The target was the bacterial transcriptional regulator MraZ. Its binding site combined a helical face, with nonpolar side chains flanked by charged ones, and a patch of strands and loops.

Target sequence: MQTDYFERKLDDKRRLTIPAELRAEFASGVVLTRGFGKYLHLYPQQIWDREVESALTGSILDERVADLNVKFRRGKTASALDQKQGRVTIEQHLLDYAGIDREVVAVRAGEYFRLIAAENAE

Starting binder, an 88-residue helical miniprotein: PPFSPEELAQLRKLLKLLIRTAVDDDEGLRRAAEIAAEAREEYRRAGASEEEREELERALEEVMREARRRMERNRRRIRRVLRRFRRR

In silico complex, binder last:
């Protein structure tokens, strides 16, 4: 059974606890970036490398790719999942961008999750 | 042809990325359309033959069709999840 969403309250150090059933997906690392709207993208590192990095690397239409590189990488963080508690820190500037205070809804969108402030999920 | 096989593959990856990440956001879709239009203009400017232009159009159509199907599946999942989250 594949987990499609989860809801979490960030701790006082801005950490998001990844549900235990999803931790294998993030074993290679966790990438957080700005979304195209007021939400964040949460990627397993392997997916980021395979789907995002490879699409943004190359010479075709260099000027267009440069703008997209900035957009996809603005505020990007990459970190390891905490082995003991399955937590990842979300930097304050990302929380500010997405309007997230403490309560987060994560929704699977294919191979990544959107992180949305719980009040904006409505 | 104006784009090599490697360049066409890169174009496909880029369009797929934009469409898949912009499931319900017009910015990514607009950018994908702009990139597709720019590729068409590059072929026109380079004097590409009718066969070369048709090949580009087939590649673009294939990418957009696949990406649209994936986008619609993700969109339905997101809507279903958000409906379960809402309160009355």
């Amino acid at each position: 059974m594949q987990t499609d969403y989860f809801e979490r309250k960030l701790d006082d150090k801005r950490r998001l606890t990844i549900p235990a059933e999803l931790r294998a997906e993030f074993a290679s690392g966790v990438v957080l970036t700005r979304g195209f709207g007021k939400y964040l993208h949460l990627y397993p590192q392997q997916i980021w490398d395979r789907e995002v990095e490879s699409a943004l690397t190359g010479s075709i239409l260099d000027e267009r790719v440069a703008d997209l590189n900035v957009k996809f990488r603005r505020g990007k963080t990459a970190s390891a999942l905490d082995q003991k508690q399955g937590r990842v820190t979300i930097e304050q500037h990302l929380l500010d961008y997405a309007g997230i205070d403490r309560e987060v809804v994560a929704v699977r969108a294919g191979e990544y999750f959107r992180l949305i402030a719980a009040e904006n999920a409505e | 042809p104006p784009f090599s096989p490697e360049e066409l593959a890169q174009l496909r990856k880029l369009l797929k990325l934009l469409i898949r990440t912009a499931v319900d956001d017009d910015e990514g879709l607009r950018r994908a359309a702009e990139i597709a239009a720019e590729a068409r203009e590059e072929y026109r400017r380079a004097g590409a033959s009718e066969e070369e232009r048709e090949e580009l159009e087939r590649a673009l159509e294939e990418v957009m069709r696949e990406a649209r199907r994936r986008m619609e599946r993700n969109r339905r999942r997101i809507r279903r999840v958000l409906r379960r989250f809402r309160r009355r």

All structures and binding changes came from computer modelling of predicted interfaces, not from measurement. Mutations always refer to the binder.

## Variant 1

I78P and R84E changed helix 3, where Ile78 packed against target Val107 and Arg114, and Arg84 grazed target Tyr5. Following these mutations, predicted binding fell sharply, and both were discarded. No reliable pose emerged; proline may have disrupted the helix, though its effect was not isolated.

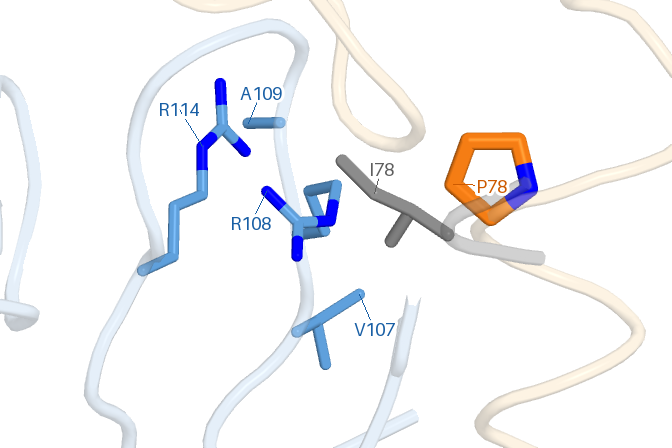
I78P near target Val107 and Arg114, with the old side chain gray, the new one orange and target residues blue. Here and below, any dashes link polar atoms that lie close in one sampled model; the description keeps to bonds found in a majority of the models.

## Variant 2

L11E, D24N and E27A replaced a leucine brushing target Ile60 and Leu61, and acids paired with target Arg114 and Lys71, respectively. The complex was expected to be far less stable, so the starting design stayed. It could not be modelled confidently, perhaps because salt bridges were removed while charge was added beside nonpolar residues.

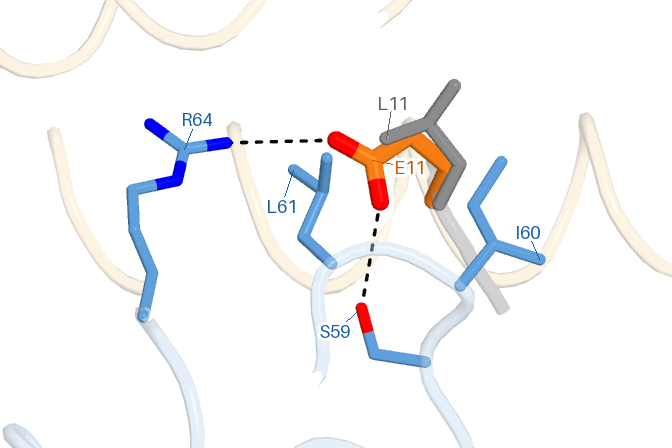
L11E near target Ile60 and Leu61.

## Variant 3

L18F and A22V enlarged helix 1 residues: Leu18 touched target Leu68 and Phe72, and Ala22 touched target Phe36. The modelled complex seemed more loosely bound, and neither was kept. Phe18 retained only Leu68, while Val22 met target Val52 and Phe72, suggesting that the added bulk shifted the helix.

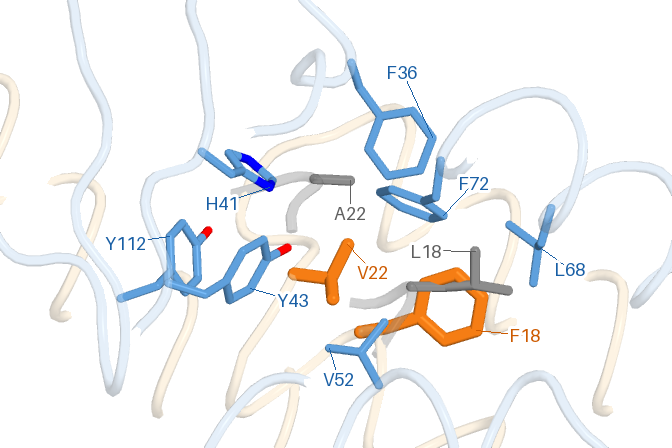
A22V and L18F near target Phe36, Val52, Leu68 and Phe72, with the old binder overlaid on the new pose.

## Variant 4

M64F replaced a helix 3 methionine with no persistent target contact. Predicted binding was essentially unaltered, and the starting design remained. Phe64 also stayed off the interface, which probably explained the indifference.

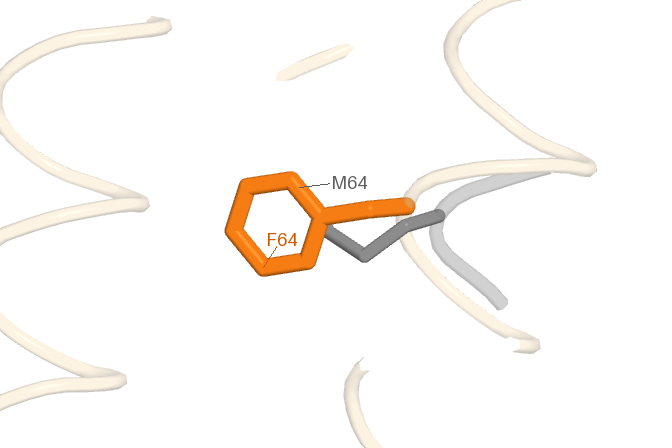
M64F, with no target residue close enough to draw.

## Variant 5

L14H and R80V changed Leu14, which rested on target Leu68, and Arg80, which lacked steady contact. The predicted complex was much less stable, and both were dropped. No dependable pose was found; polar histidine may have suited the nonpolar surface poorly, though Val80 could have contributed.

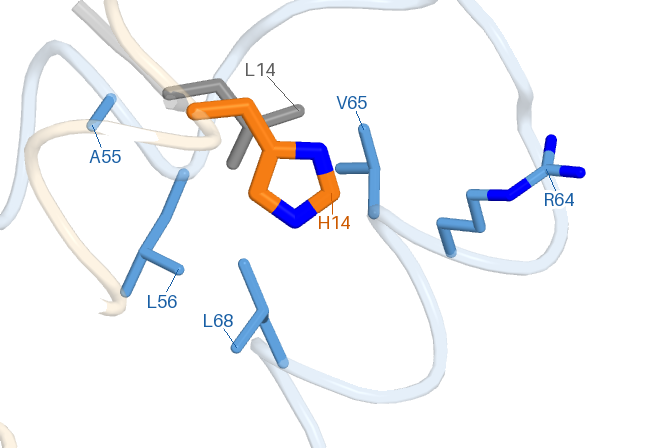
L14H near target Val65 and Leu68.

## Variant 6

T21K replaced a helix 1 threonine that touched target His41 and Phe72 and hydrogen-bonded through its backbone to target Tyr112. The complex seemed far more loosely bound in the model, so threonine stayed. No credible pose remained, probably because a long, charged lysine could not fit among these rings.

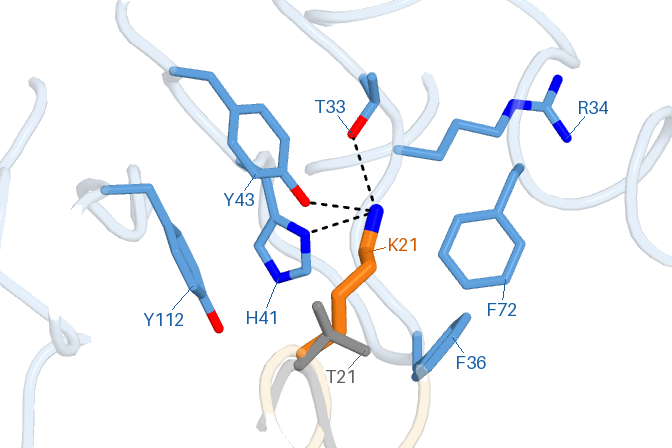
T21K near target His41, Phe72 and Tyr112.

## Variant 7

R12L changed a helix 1 arginine without lasting target contact. Following this mutation, predicted binding was enhanced, making this the best design so far. Leu12 made no steady contact either, but binder Lys13 gained a hydrogen bond to target Ser54, and binder Leu14 traded target Leu68 for Val65. The benefit was presumably indirect.

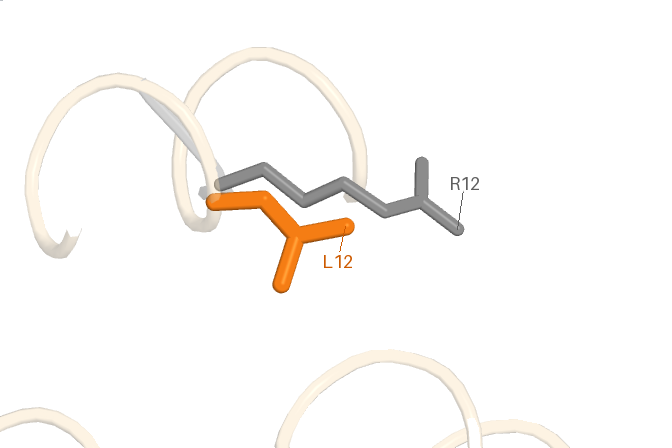
R12L, with no target residue within drawing range.

## Variant 8

R20A, D26E and M64F came together; only Arg20 had a steady contact, a salt bridge to target Glu51. The complex was predicted to be more stable, and all three joined R12L in the best design so far. None of the new residues engaged the target, but binder Leu14 regained target Leu68, and binder Leu17 and Leu18 gained target Phe72. Better nonpolar packing may have outweighed the lost bridge, though no single mutation could be credited.

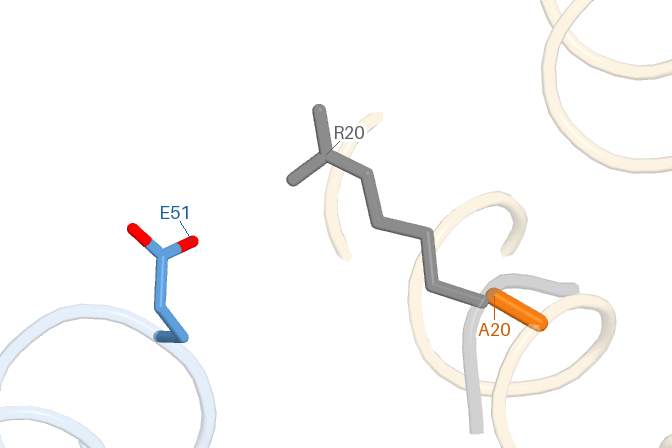
R20A near target Glu51.

## Variant 9

L56V, N74E and F85Y altered helix 3. Leu56 lay off the interface, Asn74 contacted target Ala109 and Gly110, and Phe85 lay against target Glu7 and Val105. The modelled complex seemed looser, and the set was rejected. Glu74 kept only its hydrogen bond to the Gly110 backbone, and Tyr85 moved to target Tyr5, suggesting a less favorable seating on the strands.

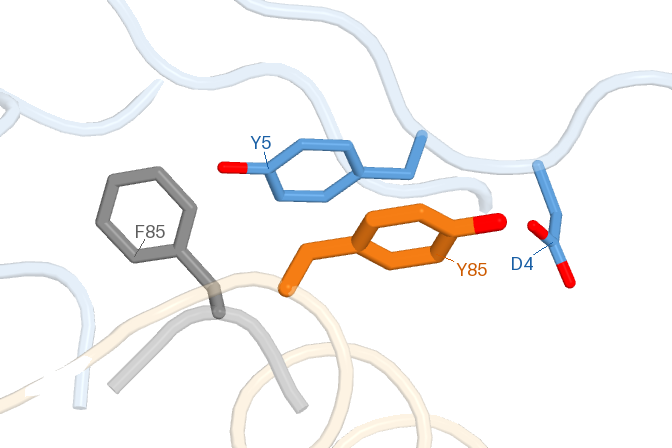
F85Y near target Asp4 and Tyr5, with the old binder overlaid on the new pose.

## Variant 10

K16Y and R31W replaced the noncontacting Lys16 and helix 2's Arg31, which bonded to the target's Arg64 backbone, paired with its Asp67 and touched its Leu68. Predicted binding was reduced, and neither was retained. Tyr16 made no steady contact. Trp31 covered the same target residues without the polar bonds, a plausible cause of the decline.

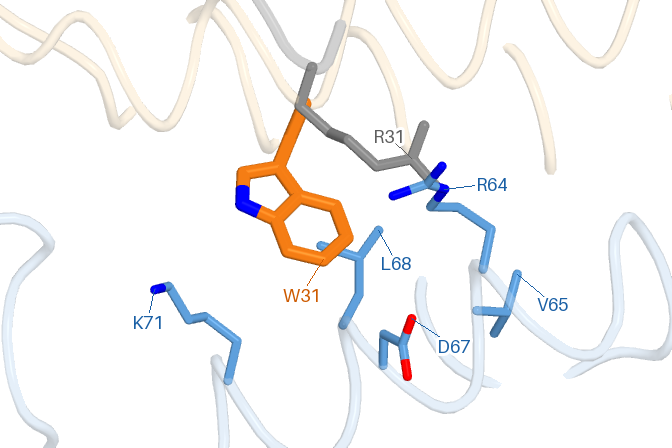
R31W near target Arg64, Asp67 and Leu68.

## Variant 11

L82R and R88E changed Leu82, which packed against target Ile116 and Ala121, and the terminal Arg88, paired with target Glu7. The complex was expected to be much less stable, so both were abandoned. Arg82 kept only Ala121, and Glu88 lost contact. Weaker nonpolar packing and charge repulsion were both plausible causes.

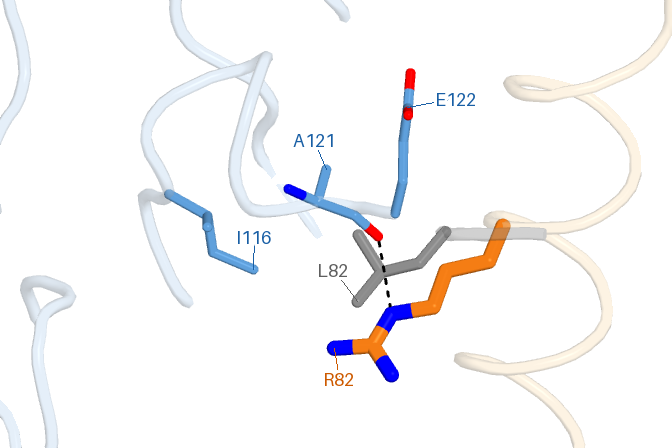
L82R near target Ile116, Ala121 and Glu122.

## Variant 12

T21G, R31I and I78E spanned all three helices. Thr21 nestled against target Phe36, Phe72 and Tyr112; Arg31 engaged target Arg64, Asp67 and Leu68; Ile78 touched target Val107 and Arg114. The modelled complex seemed far looser, and none was adopted. Gly21 made only backbone hydrogen bonds, and Ile31 disengaged. Glu78 formed a salt bridge with Arg114, apparently too little compensation.

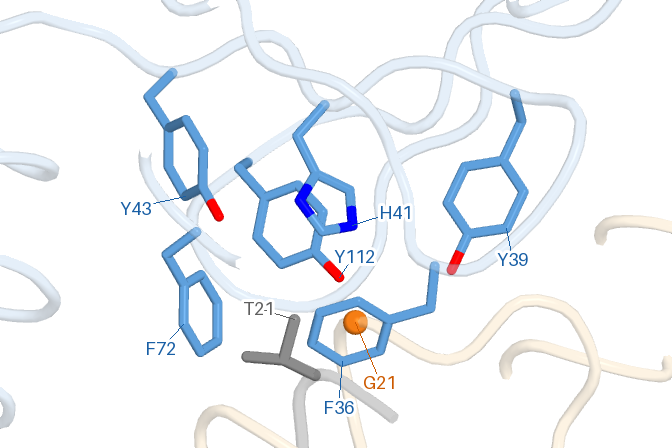
T21G near target Phe36, Phe72 and Tyr112.

## Variant 13

E27L, E42A and V81Y replaced Glu27, which skimmed target Lys71; Glu42, paired with target Arg64; and Val81, seated on target Tyr5 and Val107. Predicted binding dropped steeply, and all were discarded. Leu27 remained marginal, Ala42 lost the salt bridge, and Tyr81 additionally reached target Asp4. The missing charge pair or crowding by tyrosine might have been responsible.

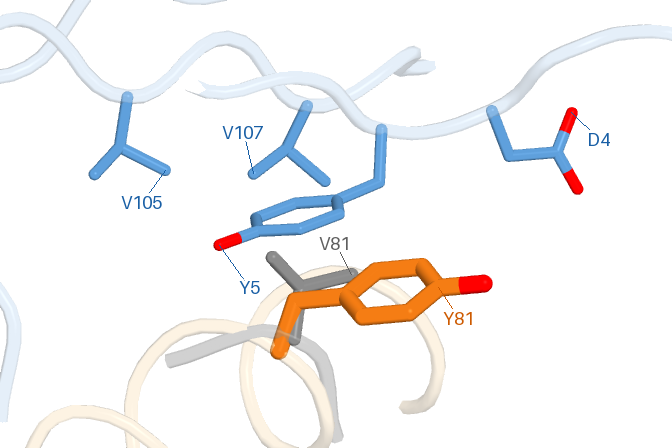
V81Y near target Asp4, Tyr5 and Val107.

## Variant 14

L17V and I35Q changed Leu17, which lay against target Val52, Ala55 and Phe72, and Ile35, which grazed target Val65 and Leu68. The predicted complex was far less stable, and both were dropped. Gln35 reached target Arg64, but Val17 and binder Leu18 both lost Phe72. The shorter valine may have left that nonpolar patch underfilled.

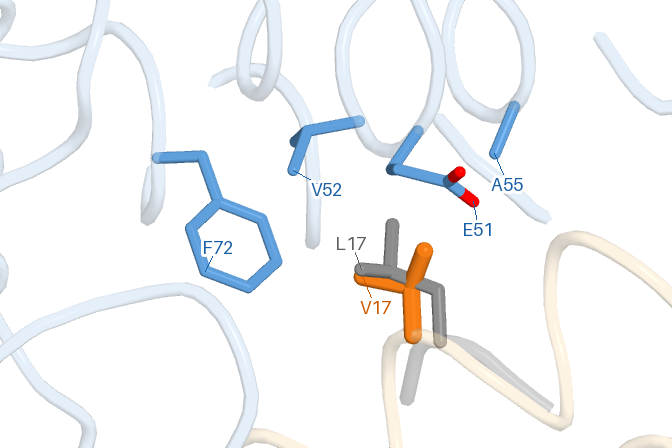
L17V near target Val52, Ala55 and Phe72.

## Variant 15

E7M and R84K replaced binder Glu7, at the fringe of target Ser59 and Ile60, and Arg84, hydrogen-bonded to target Tyr5. The modelled complex seemed about as tightly bound, so the best design so far stood. Met7 packed against target Ile60 and Leu61, while Lys84 only brushed Tyr5; gain and loss may have cancelled.

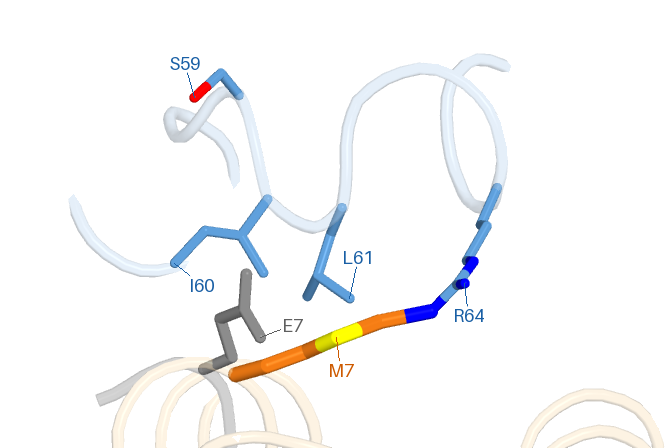
E7M near target Ile60 and Leu61.

## Variant 16

K13Y changed a helix 1 lysine that hydrogen-bonded to the target's Ser54 and Arg50 backbone and touched its Ala55. Predicted binding was greatly reduced, so lysine stayed. Tyr13 bonded to target Glu51 instead, while binder Gln10 lost target Thr57 and Ile60, and binder Leu17 lost target Phe72. The ring probably unsettled the helix's fit.

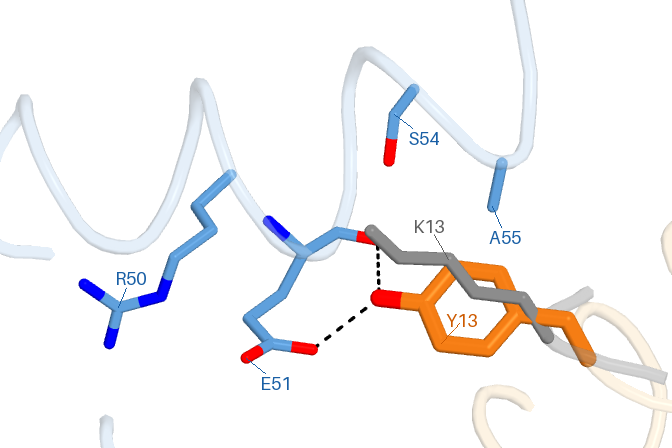
K13Y near target Arg50, Glu51, Ser54 and Ala55.

## Variant 17

I35L and E42D altered helix 2, where Ile35 lightly met target Val65 and Leu68, and Glu42 paired with target Arg64. The complex was predicted to be more stable and became the best design so far. Leu35 packed against Arg64 while Asp42 preserved the salt bridge. Together they may have held that arginine better, though Gln35 had also reached it without rescuing its variant.

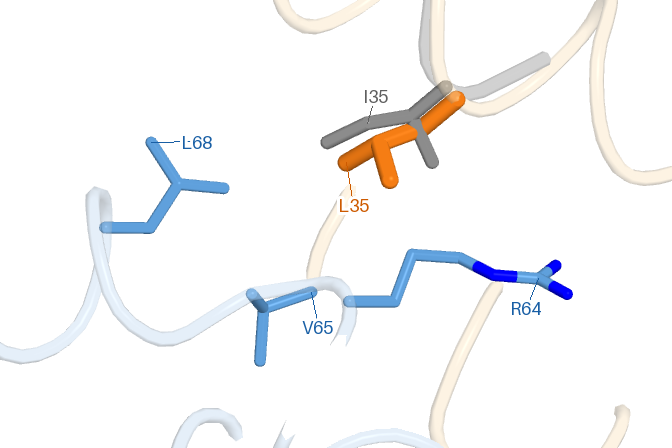
I35L near target Arg64, Val65 and Leu68.

## Variant 18

E7T and A22S changed binder Glu7, now resting on target Ile60, and Ala22, at the edge of target Arg114. The modelled complex seemed just as tightly bound, and neither was carried forward. Thr7 kept Ile60 and Ser22 had no steady contact, suggesting that little of importance had changed.

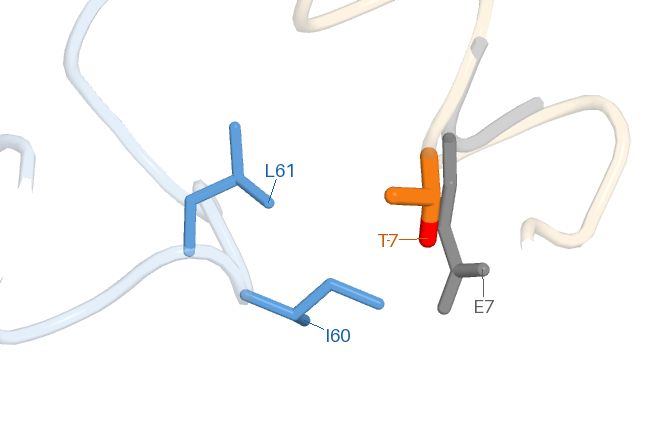
E7T near target Ile60 and Leu61.

## Final design

The best overall was variant 17, carrying R12L, R20A, D26E, I35L, E42D and M64F. Its interface was modelled confidently, with predicted binding far better than at the start.

Final sequence: PPFSPEELAQLLKLLKLLIATAVDDEEGLRRAAELAAEAREDYRRAGASEEEREELERALEEVFREARRRMERNRRRIRRVLRRFRRR

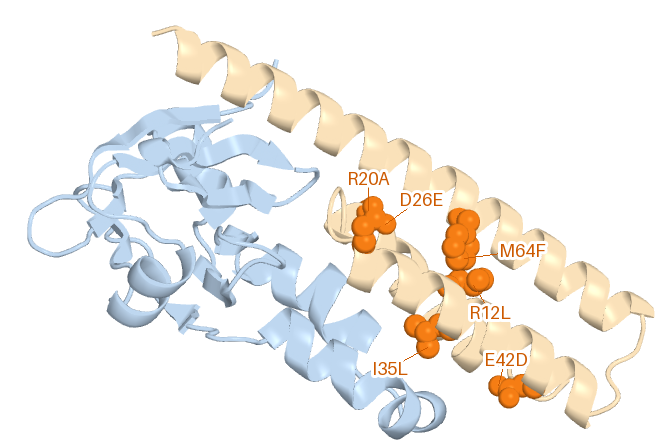
The final complex, with the target pale blue, the binder pale orange and side chains differing from the start as orange spheres.

## What the predictions favored

On helix 1, the predictions favored leucines at binder positions 14, 17 and 18 against target Val52, Val65, Leu68 and Phe72. The clearest preferences, from single mutations, were compact Thr21 over lysine beside target Phe72 and Tyr112, Lys13 over tyrosine beside target Ser54, and Leu12 over arginine outside the interface.

Evidence elsewhere came from combined mutations. Preferred designs matched the target's charges: binder Asp24 with Arg114, binder Arg31 with Asp67, and an acid at binder position 42 with Arg64, supported by binder Leu35. On helix 3, they kept nonpolar Ile78, Val81, Leu82 and Phe85 against target Tyr5, Val105, Val107 and Ile116.

The predictions argued against proline in that helix, charge at nonpolar contacts, and enlarging or trimming well-seated side chains. Binder position 7 appeared tolerant, and new contacts alone did not ensure better predicted binding.